# Side-chain swaps in a minibinder and their predicted effects

The target is a pyridoxamine 5'-phosphate oxidase N-terminal domain-containing protein.

Target sequence: MAILDQLGAEQYVSVTTYRRNGRAVSTPLWVASDGGALVVWTVEGSGKVKRIRNNPRVKIAPCDVRGRVLGESHPGTAEVLPAAHTERVRRLIVKKYGMAARVLVLSSRLRRGRAGTVAVRITLD

Starting binder sequence: SYDEEEFDASAPIVYKMIKKFKKAEAEGDKKKMFKVAMKHLKKILKVARKNGFKRKAELLTYPFLDNLFGLD

Predicted structure:
Amino acid sequence: MAILDQLGAEQYVSVTTYRRNGRAVSTPLWVASDGGALVVWTVEGSGKVKRIRNNPRVKIAPCDVRGRVLGESHPGTAEVLPAAHTERVRRLIVKKYGMAARVLVLSSRLRRGRAGTVAVRITLD
Amino acid sequence: SYDEEEFDASAPIVYKMIKKFKKAEAEGDKKKMFKVAMKHLKKILKVARKNGFKRKAELLTYPFLDNLFGLD
Repeated sequence: MAILDQLGAEQYVSVTTYRRNGRAVSTPLWVASDGGALVVWTVEGSGKVKRIRNNPRVKIAPCDVRGRVLGESHPGTAEVLPAAHTERVRRLIVKKYGMAARVLVLSSRLRRGRAGTVAVRITLD
Repeated sequence: SYDEEEFDASAPIVYKMIKKFKKAEAEGDKKKMFKVAMKHLKKILKVARKNGFKRKAELLTYPFLDNLFGLD
């Protein structure tokens, strides 16, 4: 899919998730392509993970580092992946983001242990 | 990858950062947690530049800090 490939190649994407009352929350995230889907690696107990577990509908748009949207927003579905997928997604993020990702991985392991982070898969409509 | 082994110049700073960060967290001092992290991340950037690291470091960006702190 051309759009999915474009989003997976972006430096950052803005992922919009929704609170129970329907209010949108957008956060800029690192992203990678993974076999016809997009994946993100994030903190297990974060608001975005809680929101996705309650409502898997999301929107994704390319953005700058501050979250300013740079292109069209695309609707999709997010799935919090089982823990077994976290290491594979972490490696994809390290491959894409280099030293910054390596510093983060060590930091996260030392602070949270391996179970403190989770992978989220996003498919586009 | 072999680049992880070449990460050695920054690793001691990461260990020190997280040790101090966790101490501040145990004390409930959120301001100190942030100050410790920012100080050490800036030091890592400086060391990386001095050792010829050519890739742009993204250590002080929202996606990085969110993954480190859980800002959302």

All structures and outcomes here are computed, so each ranking reflects a predicted interface and not a laboratory measurement.

(1) The first step applies Val14Leu + Lys22Arg to the starting design, which serves as the parent until a variant outranks it. In the binder's first helix, Val14 rests against target Leu106 and Ser107, while Lys22 hydrogen-bonds to the backbone of target Leu110. The variant ranks far worse and is set aside. It cannot be placed reliably on the target. Larger side chains may crowd the two facing helices, but neither swap can be blamed individually.

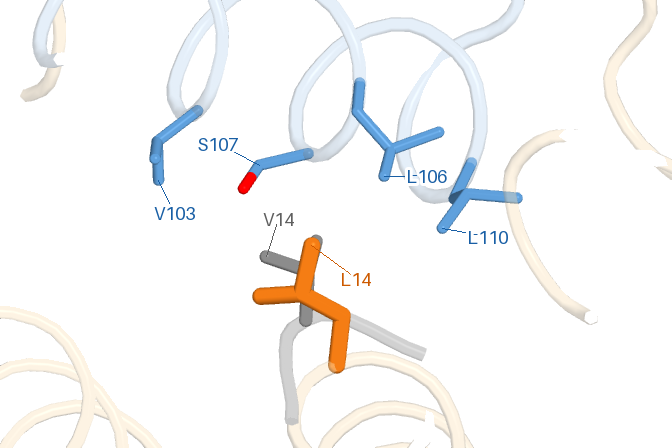
Binder Val14Leu overlaid on the parent's pose, with the old side chain in gray, the new one in orange, and target Val103, Leu106, Ser107 and Leu110 in blue. Throughout, dashed lines are the polar contacts of just the one model drawn; the description keeps to bonds found in a majority of the models.

(2) Leu59Asn alters a residue in the binder's third helix that lies against target Ala100 and Val103. This swap ranks far worse, and the parent stays. No dependable bound arrangement emerges. Asparagine is close to leucine in size, so the likely problem is polarity: its amide would give up water to face side chains that offer no hydrogen bonds.

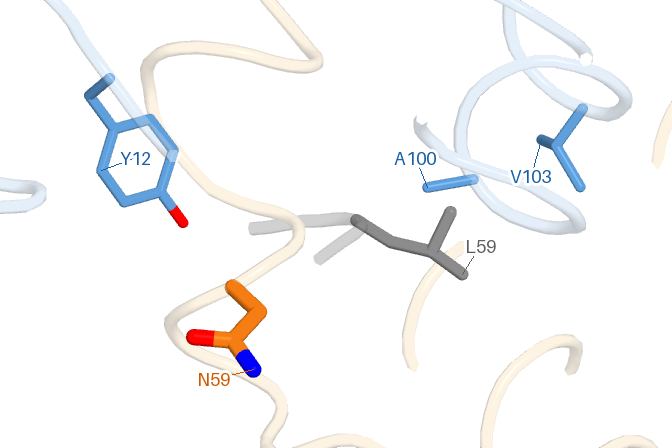
Binder Leu59Asn overlaid on the parent's pose, beside target Tyr12, Ala100 and Val103.

(3) Ile18Leu + Glu25Tyr changes two positions along the first helix. Binder Ile18 nestles among target Ser107, Leu110 and Arg111, and binder Glu25 forms a salt bridge with that same arginine. The pair ranks far worse and is dropped. Its position on the target is uncertain. Tyrosine cannot supply the negative charge, and leucine branches differently from isoleucine, so either change could be responsible.

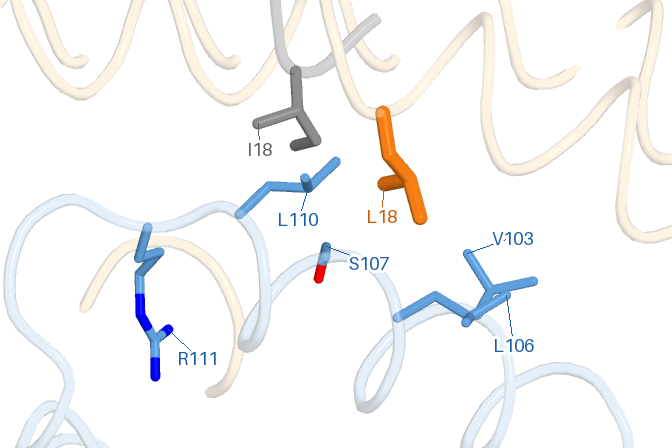
Binder Ile18Leu with target Val103, Leu106, Ser107, Leu110 and Arg111.

(4) Phe7Glu places an acid in the binder's N-terminal loop, where phenylalanine only grazes target Arg102, Val103 and Leu106. The result ranks far worse than the parent, which is retained. The prediction settles on no clear complex, and such light contacts do little to explain so large a loss. The ring may instead help organize the binder's own structure.

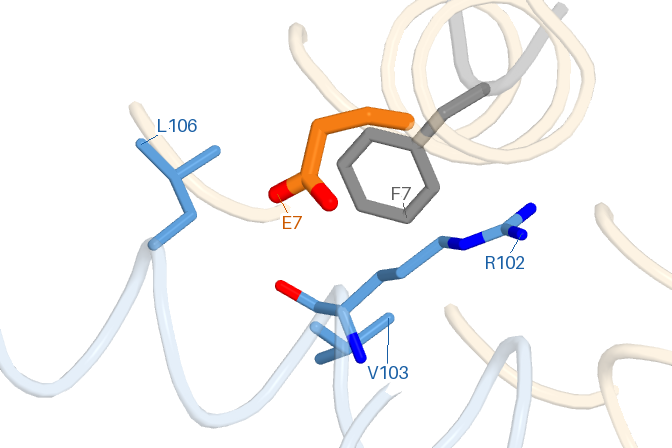
Binder Phe7Glu overlaid on the parent's pose, near target Arg102, Val103 and Leu106.

(5) Phe7Asn replaces the same ring, at the fringe of target Arg102, Val103 and Leu106, with a neutral amide. It too ranks far worse and is discarded, again without a trustworthy placement. Since charged and neutral replacements fare alike, the loss of a large hydrophobic group is a likelier cause than the charge of glutamate.

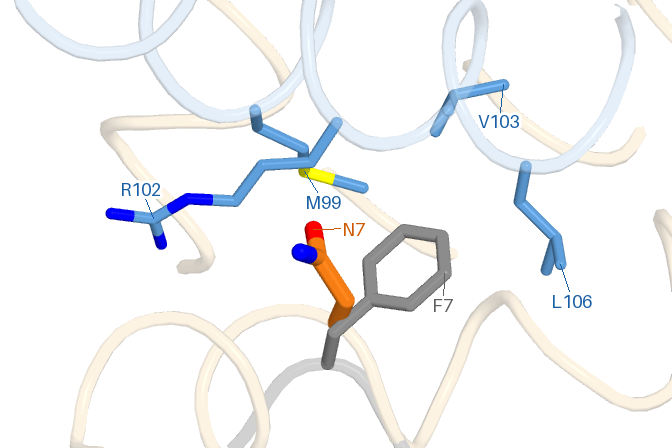
Binder Phe7Asn overlaid on the parent's pose, near target Met99, Arg102, Val103 and Leu106.

(6) Val14Ile + Ala48Lys involves two binder helices. Val14 in the first meets target Leu106 and Ser107, and Ala48 in the second meets target Met99. Together the swaps rank far worse, leaving the parent in place. The model is too uncertain to assign new contacts. Isoleucine may overfill a snug site, or lysine may bring an unwelcome charge to a nonpolar patch; this step does not separate the two.

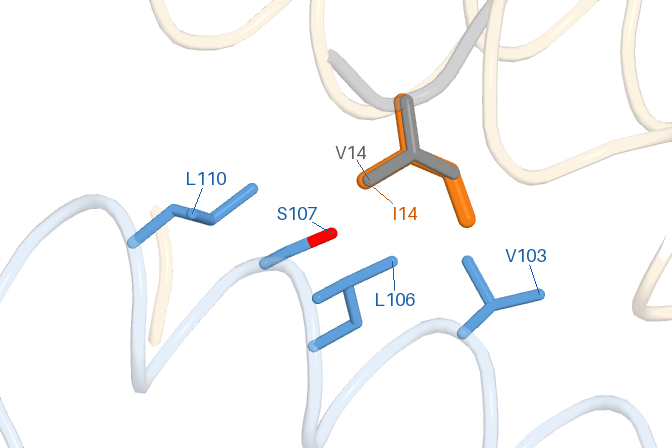
Binder Val14Ile facing target Val103, Leu106, Ser107 and Leu110.

(7) Lys56Asp reverses a charge in the loop before the binder's third helix, at a residue with no persistent target contact. The variant ranks better and becomes the parent. Asp56 has no lasting partner on the target either, but binder Glu4 gains a salt bridge to target Arg102, and binder Phe64 loses contact with target Val103. The effect appears indirect. Aspartate often stabilizes the beginning of a helix, and here it might adjust how the third helix is presented.

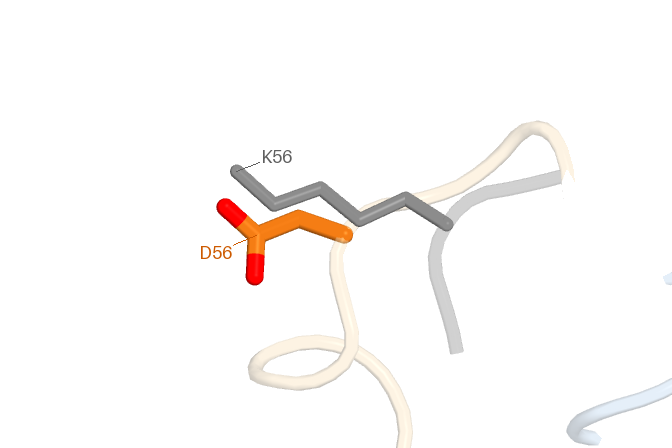
Binder Lys56Asp, with no target residue near enough to be drawn.

(8) Glu58Leu + Phe64Leu puts two leucines into the third helix. In the current parent, binder Glu58 touches target Val65 and makes a backbone hydrogen bond to target Tyr12, while binder Phe64 only brushes target Leu104 and Ser107. This combination ranks better, and both swaps are carried forward. Leu58 holds no steady contact in this model, whereas Leu64 settles against target Leu104, as do binder Leu60 and Pro63. Binder Asp66 gains a hydrogen bond to target Thr42, while binder Asn67 and Asp72 lose theirs to the backbones of target Ser108 and Lys48, respectively. Closer packing around Leu104 plausibly explains the gain, though the credit belongs to the pair.

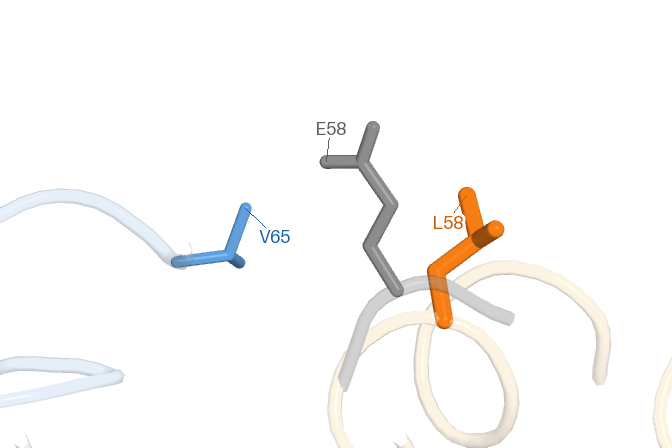
Binder Glu58Leu beside target Val65.

(9) Leu59Ile moves the branch point of a binder side chain whose surroundings have changed since the start. Leu59 now sits among target Gln11, Tyr12, Trp30 and Tyr97, with backbone hydrogen bonds to Tyr12 and Trp30. The ranking is essentially unchanged, so the parent keeps leucine. Isoleucine reproduces the same contacts, suggesting that this largely aromatic pocket accepts either aliphatic shape.

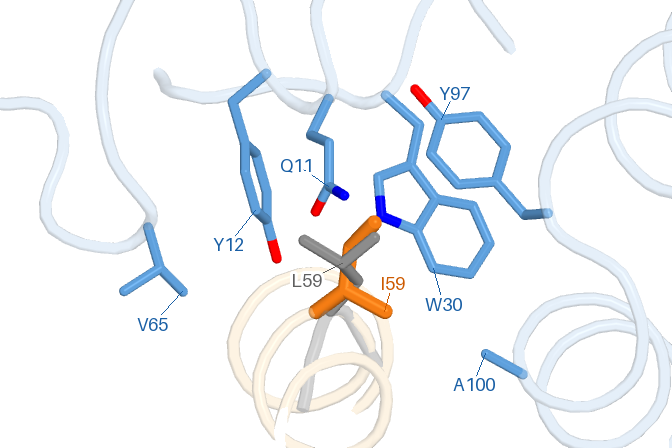
Binder Leu59Ile among target Gln11, Tyr12, Trp30, Val65, Tyr97 and Ala100.

(10) Tyr15Phe + Leu59Arg removes the hydroxyl from binder Tyr15, which leans on target Leu106 and Leu110, and introduces a charge where binder Leu59 meets the aromatic pocket. The variant ranks worse and is not kept. Phe15 preserves both leucine contacts. Arg59 retains the backbone hydrogen bonds and adds a hydrogen bond to target Gln11, but no longer packs against target Tyr12; elsewhere, binder Asp72 reaches target Gly47. A poorer fit of arginine in the pocket is a reasonable inference, although a cost from the missing hydroxyl cannot be excluded.

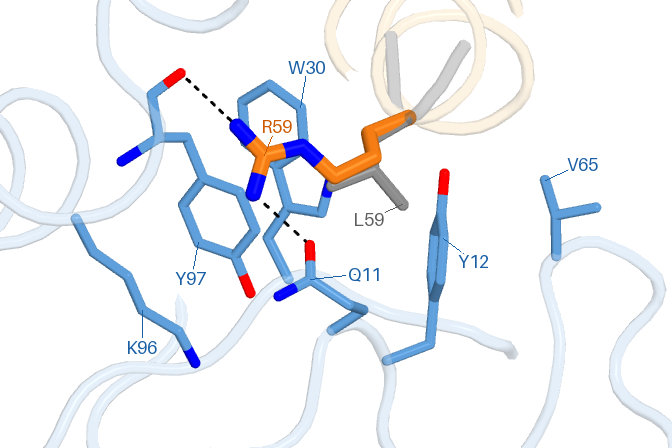
Binder Leu59Arg among target Gln11, Tyr12, Trp30, Val65, Lys96 and Tyr97.

(11) Tyr62Arg exchanges a ring on the binder's third helix that covers target Thr27 and Pro28. Ranking better, this design takes over as the parent. Arg62 keeps only the Pro28 contact. Binder Ile18 gains contact with target Ser107, and binder Asp72 touches target Gly47 and hydrogen-bonds to the backbone of target Lys48. Meanwhile binder Asp66 gives up its hydrogen bond to target Thr42 and its salt bridge with Lys48. The arginine forms no salt bridge with the target, so the benefit may come from a small reseating of the binder.

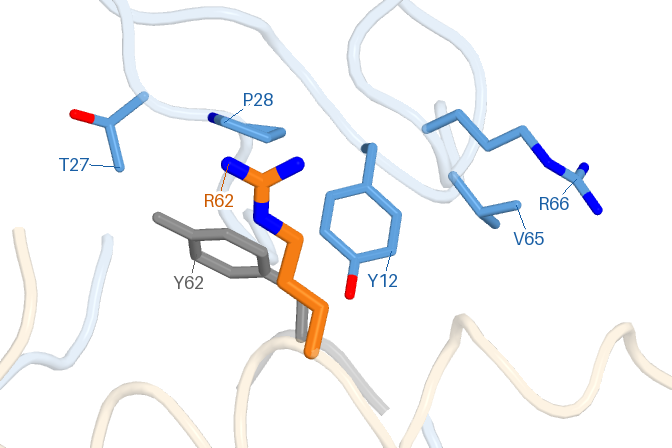
Binder Tyr62Arg with target Tyr12, Thr27, Pro28, Val65 and Arg66.

(12) Pro63Arg changes the neighboring binder residue, whose ring lies against target Trp30. The swap ranks far worse and is rejected. No convincing docked structure is obtained. Proline offers a compact nonpolar surface that suits an indole ring, and it also constrains the backbone. A long, charged side chain probably disturbs the fit, the local helix shape, or both.

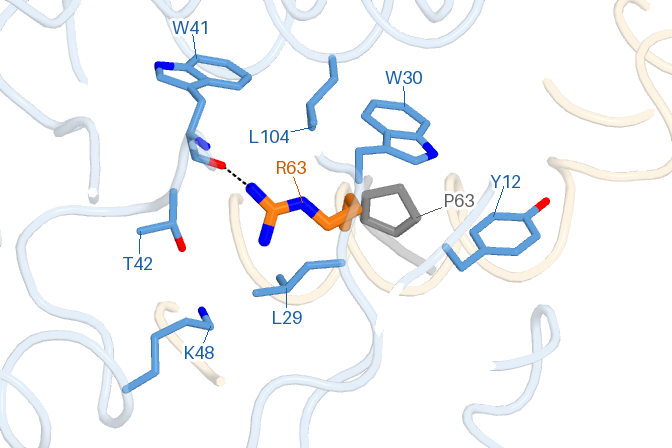
Binder Pro63Arg with nearby target residues including Tyr12, Leu29, Trp30 and Leu104.

(13) Val14Met + Glu25Leu returns to the first helix, where binder Val14 adjoins target Leu106 and Ser107 and binder Glu25 pairs with target Arg111. Against the parent, which stands, the variant ranks far worse. Its interface cannot be modelled with confidence. Leucine removes the charge needed for the salt bridge and methionine lengthens a short side chain, so both may contribute.

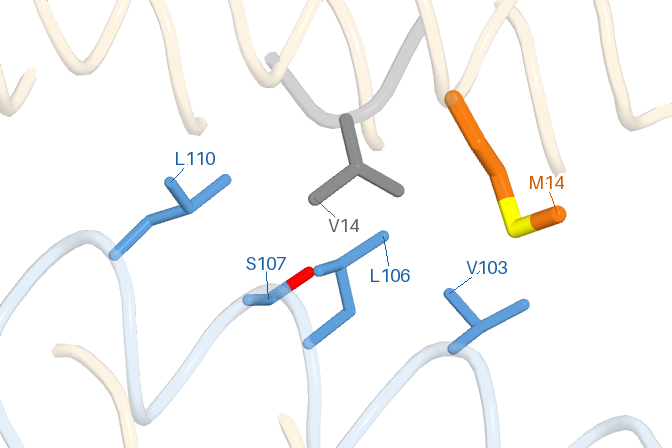
Binder Val14Met opposite target Val103, Leu106, Ser107 and Leu110.

(14) Glu25Gln, made alone, neutralizes the binder's salt-bridge partner for target Arg111 while nearly preserving its shape. It ranks far worse, and glutamate is retained. The binding geometry is left unresolved. Tyrosine, leucine and glutamine at this position all lack the negative charge and all appear in variants that fall sharply. This isolated swap is the clearest sign that the charge itself matters.

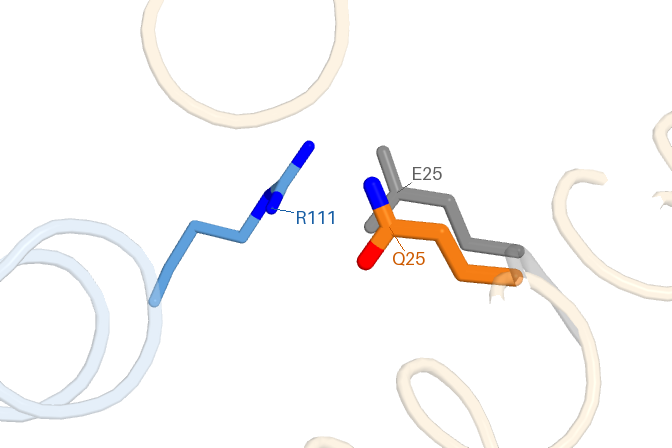
Binder Glu25Gln overlaid on the parent's pose, beside target Arg111.

(15) Ala48Leu enlarges a residue on the binder's second helix that scarcely reaches target Met99. The design ranks better and is adopted as the parent. Leu48 now presses against both Met99 and Val103 of the target. The longer aliphatic side chain likely fills space that alanine leaves open, burying more of this hydrophobic patch without the charge that lysine brings in step 6.

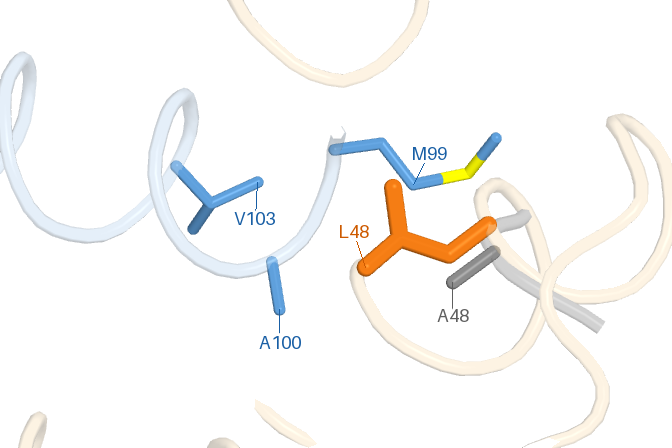
Binder Ala48Leu with target Met99, Ala100 and Val103.

(16) Val14Met, this time by itself, lengthens the binder side chain that rests on target Leu106 and Ser107. It ranks worse, so valine remains. Met14 keeps both contacts, but binder Ile18, Ile44 and Leu48 lose their packing against target Ser107, Val103 and Met99, respectively. Binder Asp8 and Asp56 now touch Met99, the latter also hydrogen-bonding to its backbone. Extra bulk seems to shift the binder away from its hydrophobic contacts, a reading consistent with the paired swaps that place leucine, isoleucine or methionine here.

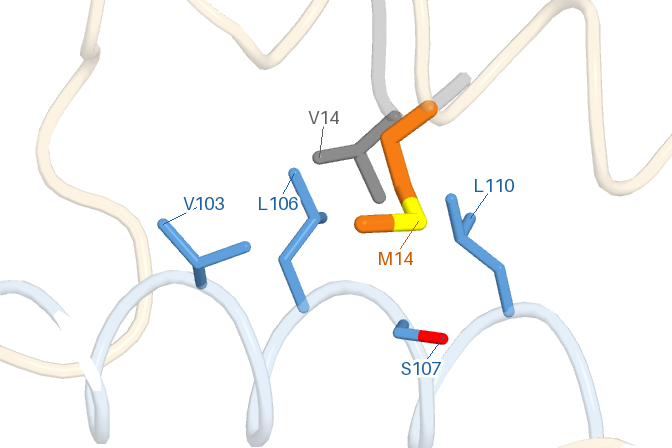
Binder Val14Met alongside target Val103, Leu106, Ser107 and Leu110.

The best design overall is that of step 15, carrying Ala48Leu + Lys56Asp + Glu58Leu + Tyr62Arg + Phe64Leu. It ranks far better than the starting design, and its interface is predicted with confidence.

Final binder sequence: SYDEEEFDASAPIVYKMIKKFKKAEAEGDKKKMFKVAMKHLKKILKVLRKNGFKRDALLLTRPLLDNLFGLD

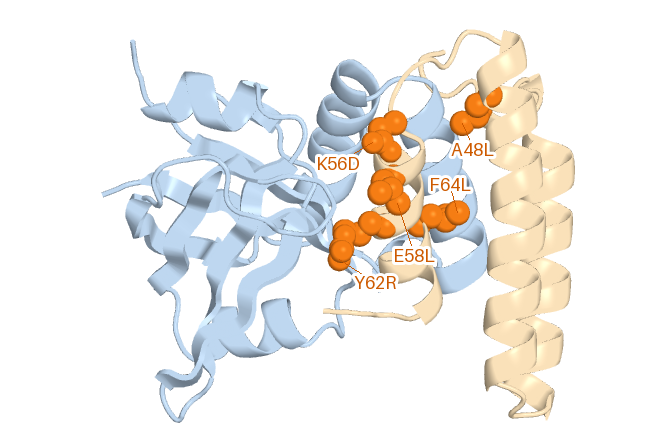
The whole final complex, with the target in pale blue, the binder in pale orange, and side chains that differ from the start as orange spheres.

The predictions favor a binder that covers the target's helical surface from Met99 to Leu110 with well-fitted nonpolar side chains. On the binder, this means a small valine at 14 alongside Tyr15 and Ile18, and a leucine at 48 long enough to reach target Met99 and Val103. Leucine at 64 meets target Leu104, although its benefit is seen only together with leucine at 58. At the end of this surface, target Arg111 calls for a negative charge at binder position 25.

Along the binder's third helix, the models favor leucine or isoleucine at 59 for the pocket lined by target Tyr12, Trp30 and Tyr97, arginine over tyrosine at 62, and proline at 63 against Trp30. Binder Asn67, Leu68 and Asp72 add polar links to target Ser108, Arg111, Arg112, Lys48 and Arg51, but their importance is untested. Binder positions with little direct contact also count, with phenylalanine preferred at 7 and aspartate at 56. The changes to avoid, for predicted binding, are added bulk at 14, loss of the acid at 25, polar replacements at 7 or 59, and a long charged side chain at 63.